User: The target is the major type 1 subunit fimbrin (pilin) from Pseudomonas: MKKLLVAALMSAASVGAYAADVKVTFDGEVVDETCKINGADPLVDVLVTLPKVSATSFSEASRVSGAKKFDLKLTDCTAAPTVRWEPLPNVDLTTGNLKNLSAGGSNVQVQVLDIDQRVVDLNDDTGYKVTLDANNAATVSYYGQYYANTLPATAGLVNTYGFVTLTYDN

The starting nanobody, numbered sequentially, is: QVQLQESGGGLVQAGGSLRLSCAASGSITSGDALGWYRQAPGKQREFVAISFKGFLVYAGSVKGRFTISRDNAKNTVYLQMNSLEPEDTAVYYCNVVNRAGEYWGQGTQVTVSA

The two are predicted to dock like this:
């Protein structure tokens, strides 16, 4: 006895479907996670005072001077963050350093280094994943230093800013 | 592209106030860096103020006197300038920086008489 597959098809109204060339999927999450930074809730302002250096300390052999360590002291973290530098608004697209905003100031930029003193390209910072201690705290360290994009370096004030965002990945 | 148009400049006596406006041709968000710059005759363009992701940053020469703000419903950024000094005389430019690029307005003249 042959089995007849009777396809009792209820009409699937698939009218309106159309082909596409590319599927782009966005997948993410907005969370309530946070840390205190240097004892305060975000938004936090951190001042780094770089040393005074001579304009003559810059050359083709060494375009950098005046490295200064600074810390982000994370406390009361609800989860371990990733620390990411923002590529906007004051980042030089060619060098990845912070542009000097001081009127009539020096032609140097400010360069950020990680704790291992490797250059952080602010145009494309992939971030530093923090490991919290038993008290849900950590210290994240960077250096700021002068960078002479153009030689000779000129004397003058340096005043600039950059931005850091904490993200909470799983 | 973002197009920017400044307005609200003019002549004011020292100690006076002005409010500059900058209308943008598209939605602006806290993720966009919104700024004001100025250029006095014979000088380079200099930073005045910026708003970015909840931070407000001011040049030292205007801090406490100038306030940057926005009205999202009008797609407009403002610069409230109080206690104006002759040294504030310049063309003031609106600036937007986002991932697509950096955009400038044509500028509005502010003149502060002694």
């Amino acid at each position: 006895m042959k089995k007849l597959l009777v396809a009792a098809l209820m009409s699937a109204a698939s009218v309106g479907a159309y082909a596409a060339d590319v599927k782009v999927t966005f997948d993410g999450e907005v969370v309530d996670e946070t840390c205190k930074i240097n004892g305060a809730d975000p938004l936090v302002d951190v001042l780094v005072t770089l040393p005074k250096v001579s304009a003559t300390s810059f050359s083709e052999a060494s375009r950098v001077s005046g490295a200064k360590k600074f810390d982000l002291k994370l406390t009361d973290c609800t989860a371990a963050p990733t620390v990411r530098w923002e590529p906007l608004p004051n980042v030089d697209l060619t060098t990845g350093n912070l542009k000097n905003l001081s009127a009539g100031g020096s032609n140097v930029q400010v360069q950020v280094l990680d704790i291992d003193q490797r250059v952080v390209d602010l145009n494309d910072d992939t971030g530093y994943k923090v490991t919290l201690d038993a008290n849900n705290a950590a210290t994240v360290s960077y250096y700021g230093q002068y960078y002479a994009n153009t030689l000779p370096a000129t004397a003058g004030l340096v005043n600039t800013y950059g931005f850091v965002t904490l993200t909470y990945d799983n | 592209q973002v197009q920017l148009q400044e307005s609200g400049g003019g002549l004011v006596q020292a100690g006076g106030s002005l409010r500059l406006s900058c209308a943008a041709s598209g939605s602006i968000t806290s993720g966009d860096a919104l700024g004001w710059y100025r250029q006095a005759p014979g000088k380079q363009r200099e930073f005045v103020a910026i708003s970015f992701k909840g931070f407000l940053v001011y040049a030292g020469s205007v801090k406490g006197r100038f306030t940057i703000s926005r009205d999202n419903a009008k797609n407009t950024v403002y610069l409230q300038m109080n206690s104006l000094e002759p040294e504030d005389t310049a063309v003031y430019y609106c600036n937007v920086v986002n991932r697509a690029g950096e955009y400038w307005g044509q500028g509005t003249q502010v003149t502060v008489s002694a």

Where do they meet?

Reply: On target loops. Binder A33 (CDR1), I50 (CDR2) and V97 (CDR3) rest on target P89. Also in CDR2, F52 covers target E86, L88, P89 and F163, K53 pairs with target E86, F55 touches target L43 and F163, and V57 touches target Y161 and F163. All structures and binding outcomes here are computed, not measured. Each trial is compared with the parent, the best design so far.

User: Does F52W+K53L+F55S+V57M improve predicted recognition?

Reply: No, it worsens, and no reliable pose emerges. Leucine cannot keep the salt bridge to target E86, and serine offers target L43 and F163 little hydrophobic surface. Either could contribute.

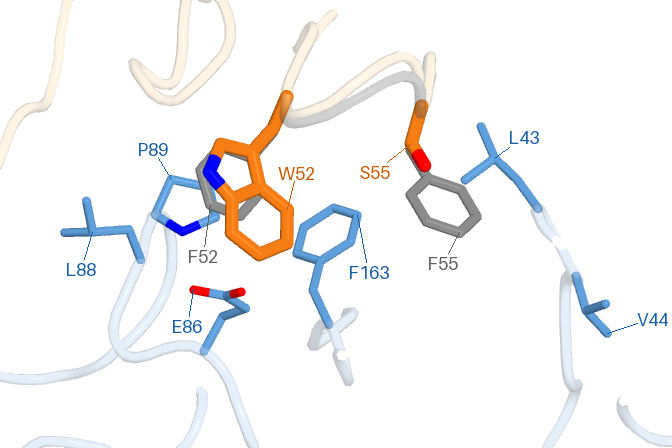
F52W and F55S overlaid on the parent's pose near target L43, P89 and F163, with old side chains gray, new ones orange and target residues blue. Throughout, dashed lines are the polar contacts of just the one model drawn; the text goes by what most predictions agree on, which may be fewer bonds.

User: Quick check on G31S+A33L+I50Y+K53P: gain, loss or wash?

Reply: A predicted loss, with placement uncertain. Larger residues at binder 33 and 50 may crowd target P89, and proline removes the charge facing target E86.

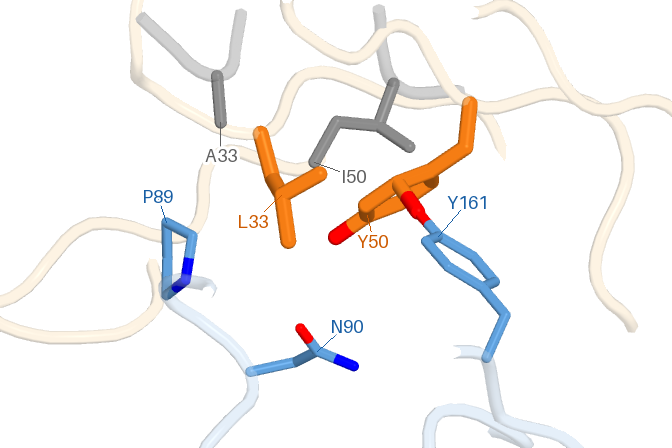
A33L and I50Y near target P89, N90 and Y161.

User: Is I50G+F52W+F55M+N98D expected to bind worse?

Reply: Yes, worse. Glycine removes a side chain that rests on target P89, and methionine replaces the ring against target F163. Without a dependable pose, the cause stays open.

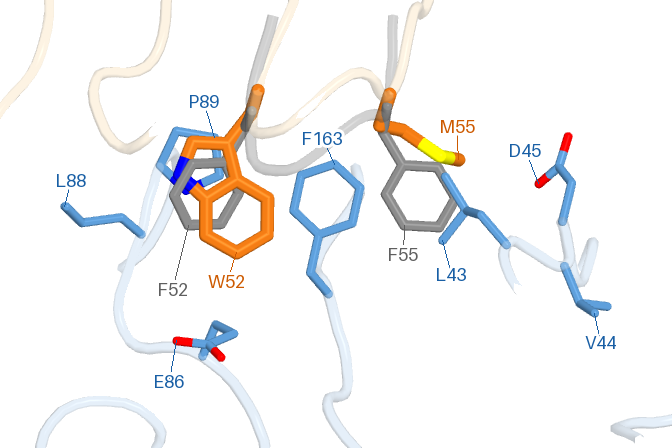
F52W and F55M near target L43, P89 and F163.

User: Would ordering F52Y+G54L+F55V+N98Y give me a better binder?

Reply: No, a worse one is predicted, without a settled pose. Valine may cover target L43 and F163 poorly, while binder 54 and 98, which only graze the target, gain considerable bulk.

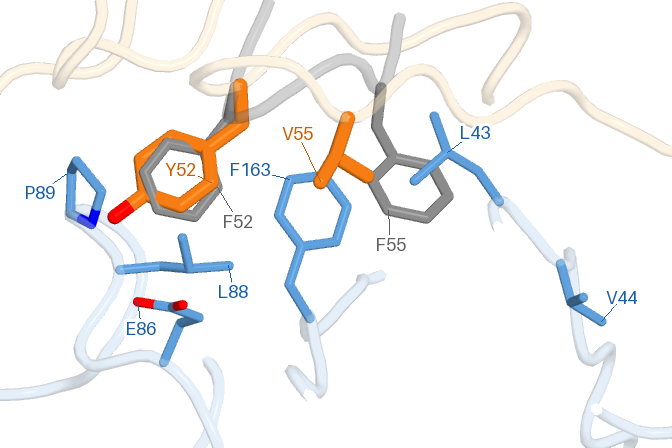
F52Y and F55V near target L43, E86 and F163.

User: Can V97R be regarded as beneficial?

Reply: No, it is predicted to be detrimental. A compact hydrophobe on target P89 becomes long and charged, and the model finds no convincing fit in this parent.

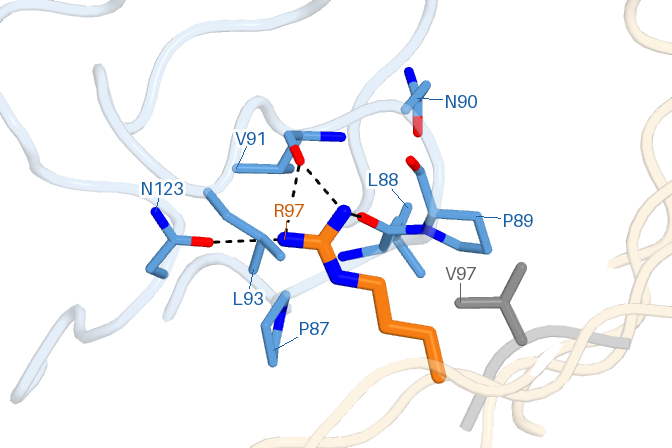
V97R near target L88, P89 and N123.

User: Does F52L+R99K improve recognition?

Reply: No, predicted recognition worsens and the pose is unresolved. Binder R99 only brushes target L88, so losing the broad ring at binder 52 is the likelier cause.

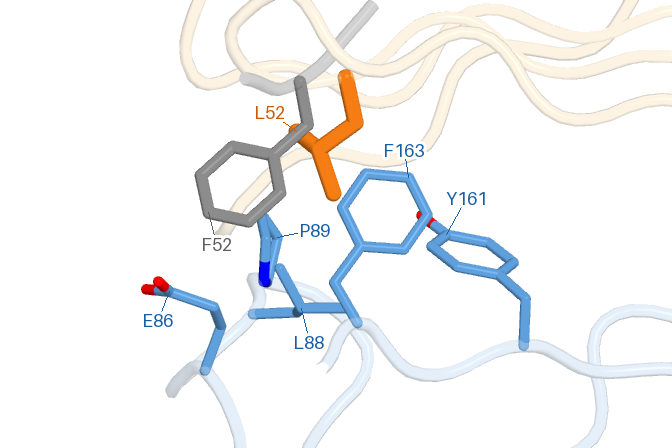
F52L near target E86, L88, P89 and F163.

User: And A33G+A100D: gain, loss or wash?

Reply: A predicted gain, making this the parent. The contacts don't explain it: glycine nearly loses touch with target P89, and binder 100 has no stable contact before or after.

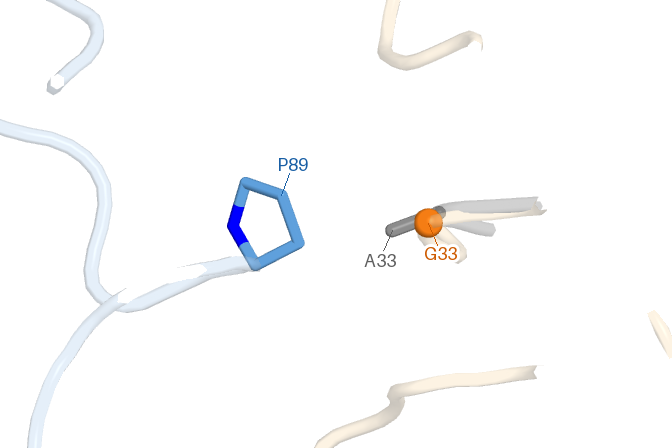
A33G beside target P89.

User: Is G31N+G33A+I50H+F52W going to bind worse?

Reply: No, better by prediction, and all four carry forward. Binder I50 lay against target P89 and Y161; histidine instead contacts target N90 and L101 and hydrogen-bonds to Y161, plausibly suiting this partly polar spot. Tryptophan keeps phenylalanine's partners with a wider ring, restored alanine meets target L88 and P89, and asparagine only skims L88.

Elsewhere, binder V97 gains target L88 and binder R99 bonds to target N123's backbone, while binder K53 loses its salt bridge and framework F47 leaves target Y161. No single edit can take the credit.

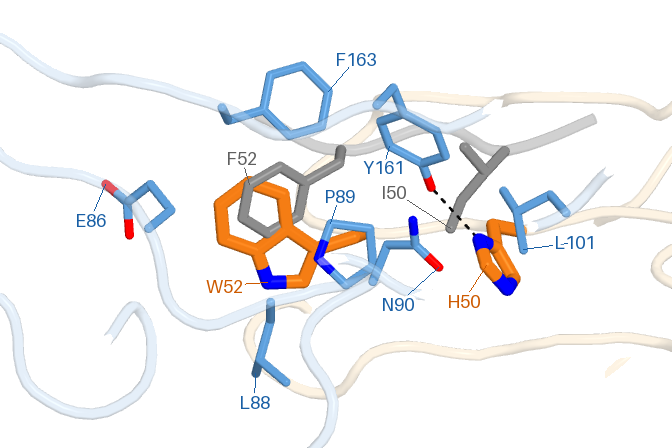
F52W and I50H near target P89, N90, Y161 and F163.

User: Would F55W+R99K give me a better binder?

Reply: No, a worse one is expected. Tryptophan keeps the contacts with target L43 and F163, but lysine loses arginine's contact with target P87 and its hydrogen bond to target N123. That uncompensated loss may be responsible.

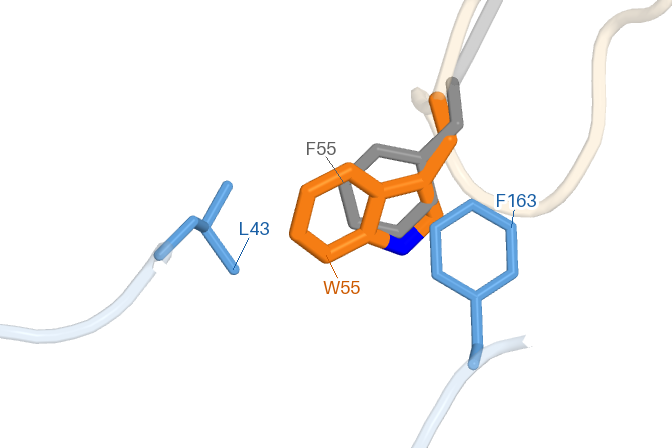
F55W beside target L43 and F163.

User: Is N31D+H50I beneficial?

Reply: No, it is predicted to be strongly detrimental, leaving no trustworthy pose. Isoleucine cannot make histidine's hydrogen bond to target Y161, though the new charge at binder 31, near target L88, may also matter.

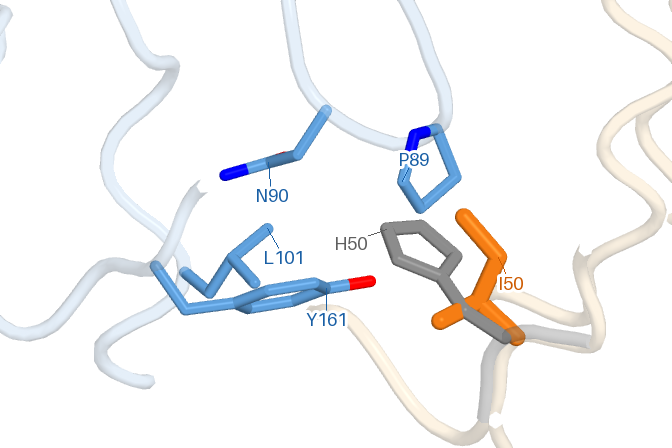
H50I overlaid on the parent's pose near target N90, L101 and Y161.

User: Does G101A improve recognition?

Reply: Yes, predicted recognition improves, and this becomes the parent. Both residues merely graze target L93, so contacts offer no explanation. Alanine may stiffen CDR3.

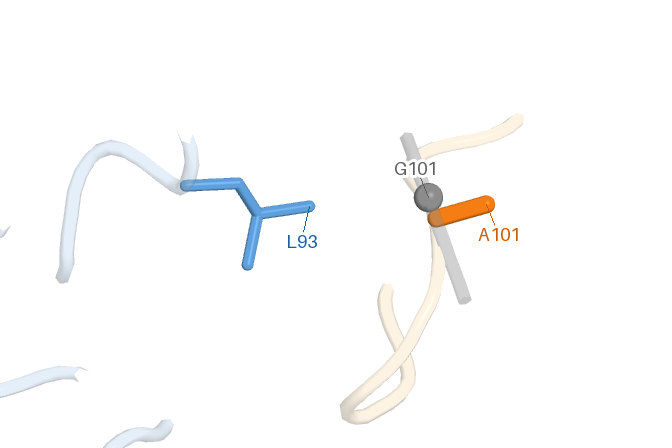
G101A beside target L93.

User: S30D+D32N+H50I+V97R: gain, loss or wash?

Reply: A large predicted loss, with no clear placement. Binder 30 and 32 had no lasting contacts, but the histidine bond to target Y161 goes again, and arginine replaces valine against target L88.

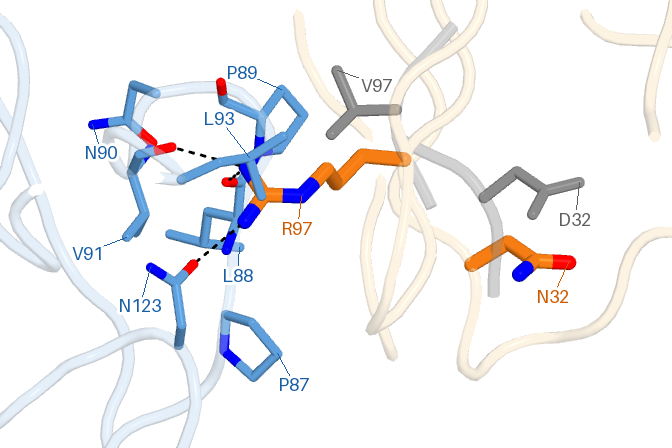
V97R and D32N, with target L88, P89 and N123.

User: Will V97R alone bind worse on this parent?

Reply: Yes, far worse by prediction, despite added contacts. Where valine touched target L88, arginine hydrogen-bonds to target N123 and the backbones of L88 and V91, and lies against P89, V91 and L93. Meanwhile, binder W52 loses target P89 and binder H50 picks it up. Arginine may disturb the fit or compete with binder R99 near target N123.

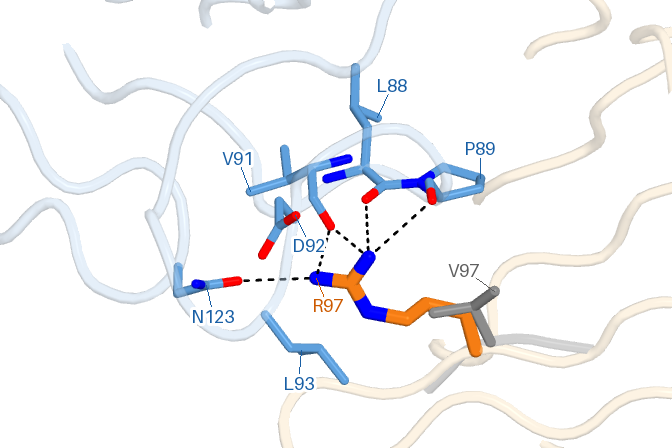
V97R among target L88, V91, L93 and N123.

User: Would W52K give me a better binder?

Reply: No, a far worse one is predicted, with no credible pose. Lysine could in principle pair with target E86, but target L88, P89 and F163 apparently need a ring's broad hydrophobic face.

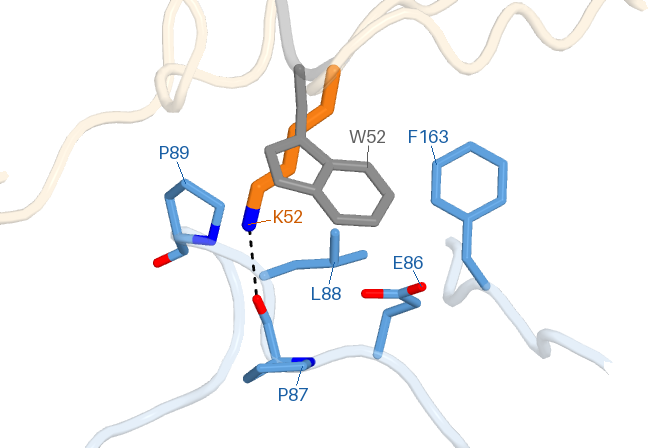
W52K near target E86, L88, P89 and F163.

User: Can S30D+K53R+V97R+R99V be regarded as beneficial?

Reply: Yes, it is predicted to be beneficial and becomes the parent. Binder R53 restores the salt bridge to target E86, while binder D30 stays out of steady contact. Binder R97 keeps target L88, adds L93, and hydrogen-bonds to N123 and V91's backbone. Binder 99, now valine, trades target P87 and N123 for L88. Removing one arginine may make room for the other, though no variant isolates this.

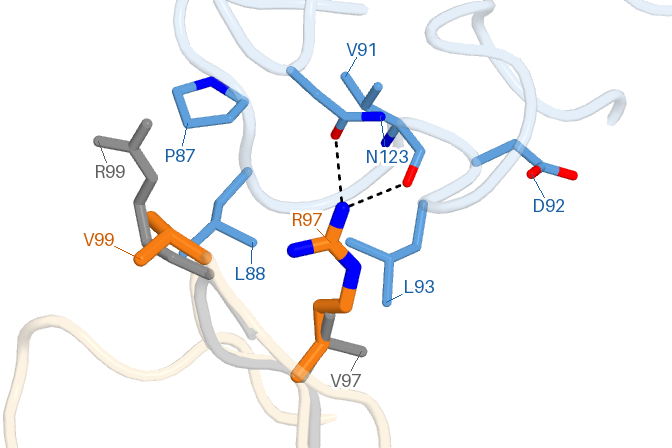
V97R and R99V near target L88, V91, L93 and N123.

User: Does F55Y+R97Q improve recognition?

Reply: No, predicted recognition is about unchanged, so the parent stays. Tyrosine keeps target L43 and F163. Glutamine keeps target L88, L93 and the V91 backbone bond, swapping its bond to target N123 for one to target K99. Binder V99 also gains target P87. Charge at binder 97 seems dispensable here.

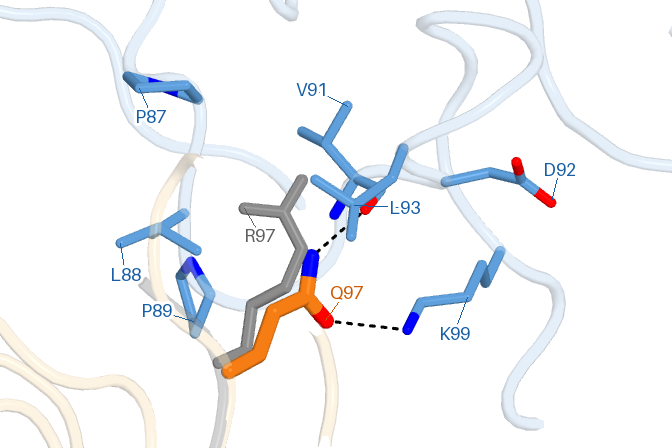
R97Q near target L88, V91, L93 and K99.

User: A33R+V57A+N98S+E102K: gain, loss or wash?

Reply: A large predicted loss, and the pose is indeterminate. Arginine may crowd target L88 and P89, alanine offers target Y161 less surface, and lysine reverses the charge that paired binder E102 with target K99. Binder N98 had little contact to lose.

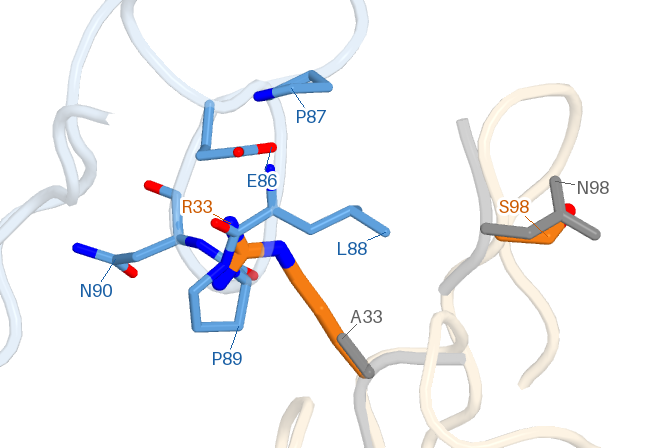
A33R and N98S overlaid on the parent's pose near target L88 and P89.

User: Is F55V+V57S expected to bind worse?

Reply: Yes, far worse. Valine at binder 55 keeps target F163 but loses L43. Serine still touches target Y161 and adds a hydrogen bond, which apparently cannot offset the reduced hydrophobic cover.

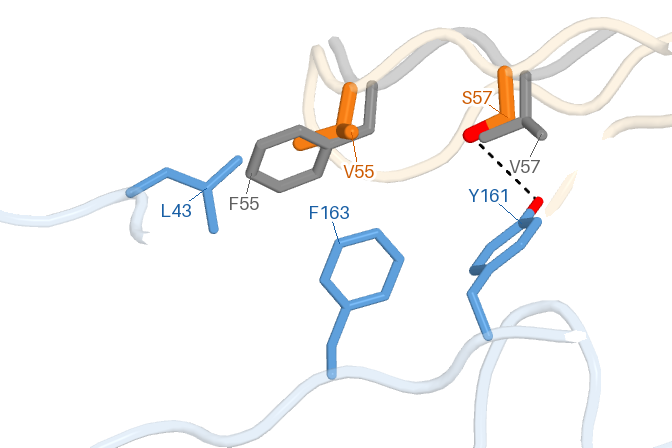
F55V and V57S near target L43, Y161 and F163.

User: Which design is best overall?

Reply: The one carrying S30D+G31N+I50H+F52W+K53R+V97R+R99V+A100D+G101A, predicted to bind far better than the start, with a confidently modelled interface: QVQLQESGGGLVQAGGSLRLSCAASGSITDNDALGWYRQAPGKQREFVAHSWRGFLVYAGSVKGRFTISRDNAKNTVYLQMNSLEPEDTAVYYCNVRNVDAEYWGQGTQVTVSA

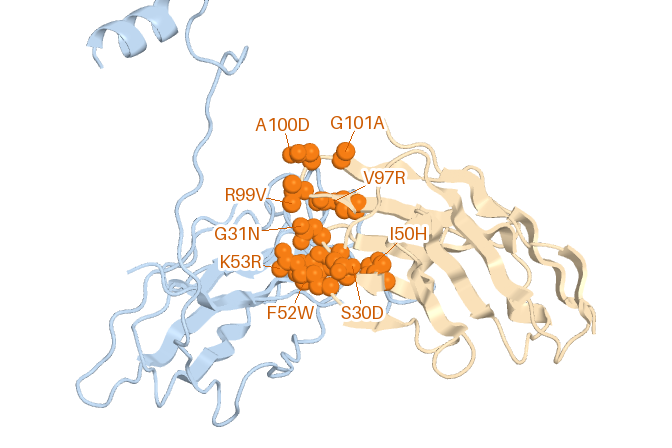
The final complex, target pale blue and binder pale orange, with side chains that differ from the start as orange spheres.

User: What does this target want from a binder?

Reply: The predictions favor aromatic cover on its hydrophobic loop residues: binder W52 over target L88, P89 and F163, and phenylalanine or tyrosine at binder 55 against target L43 and F163. Around these sit small A33 on target P89, V57 on target Y161, framework F47 on target L101, and H50 hydrogen-bonding to target Y161.

In CDR3 they favor arginine or glutamine at binder 97, reaching target V91's backbone, alongside valine at 99 and alanine at 101. Binder R53 and E102 complement target E86 and K99.

They disfavor losing the rings at binder 52 or 55, reverting H50, enlarging 33, and placing arginines at both 97 and 99. Most of these lessons come from combined edits, so they remain inferences.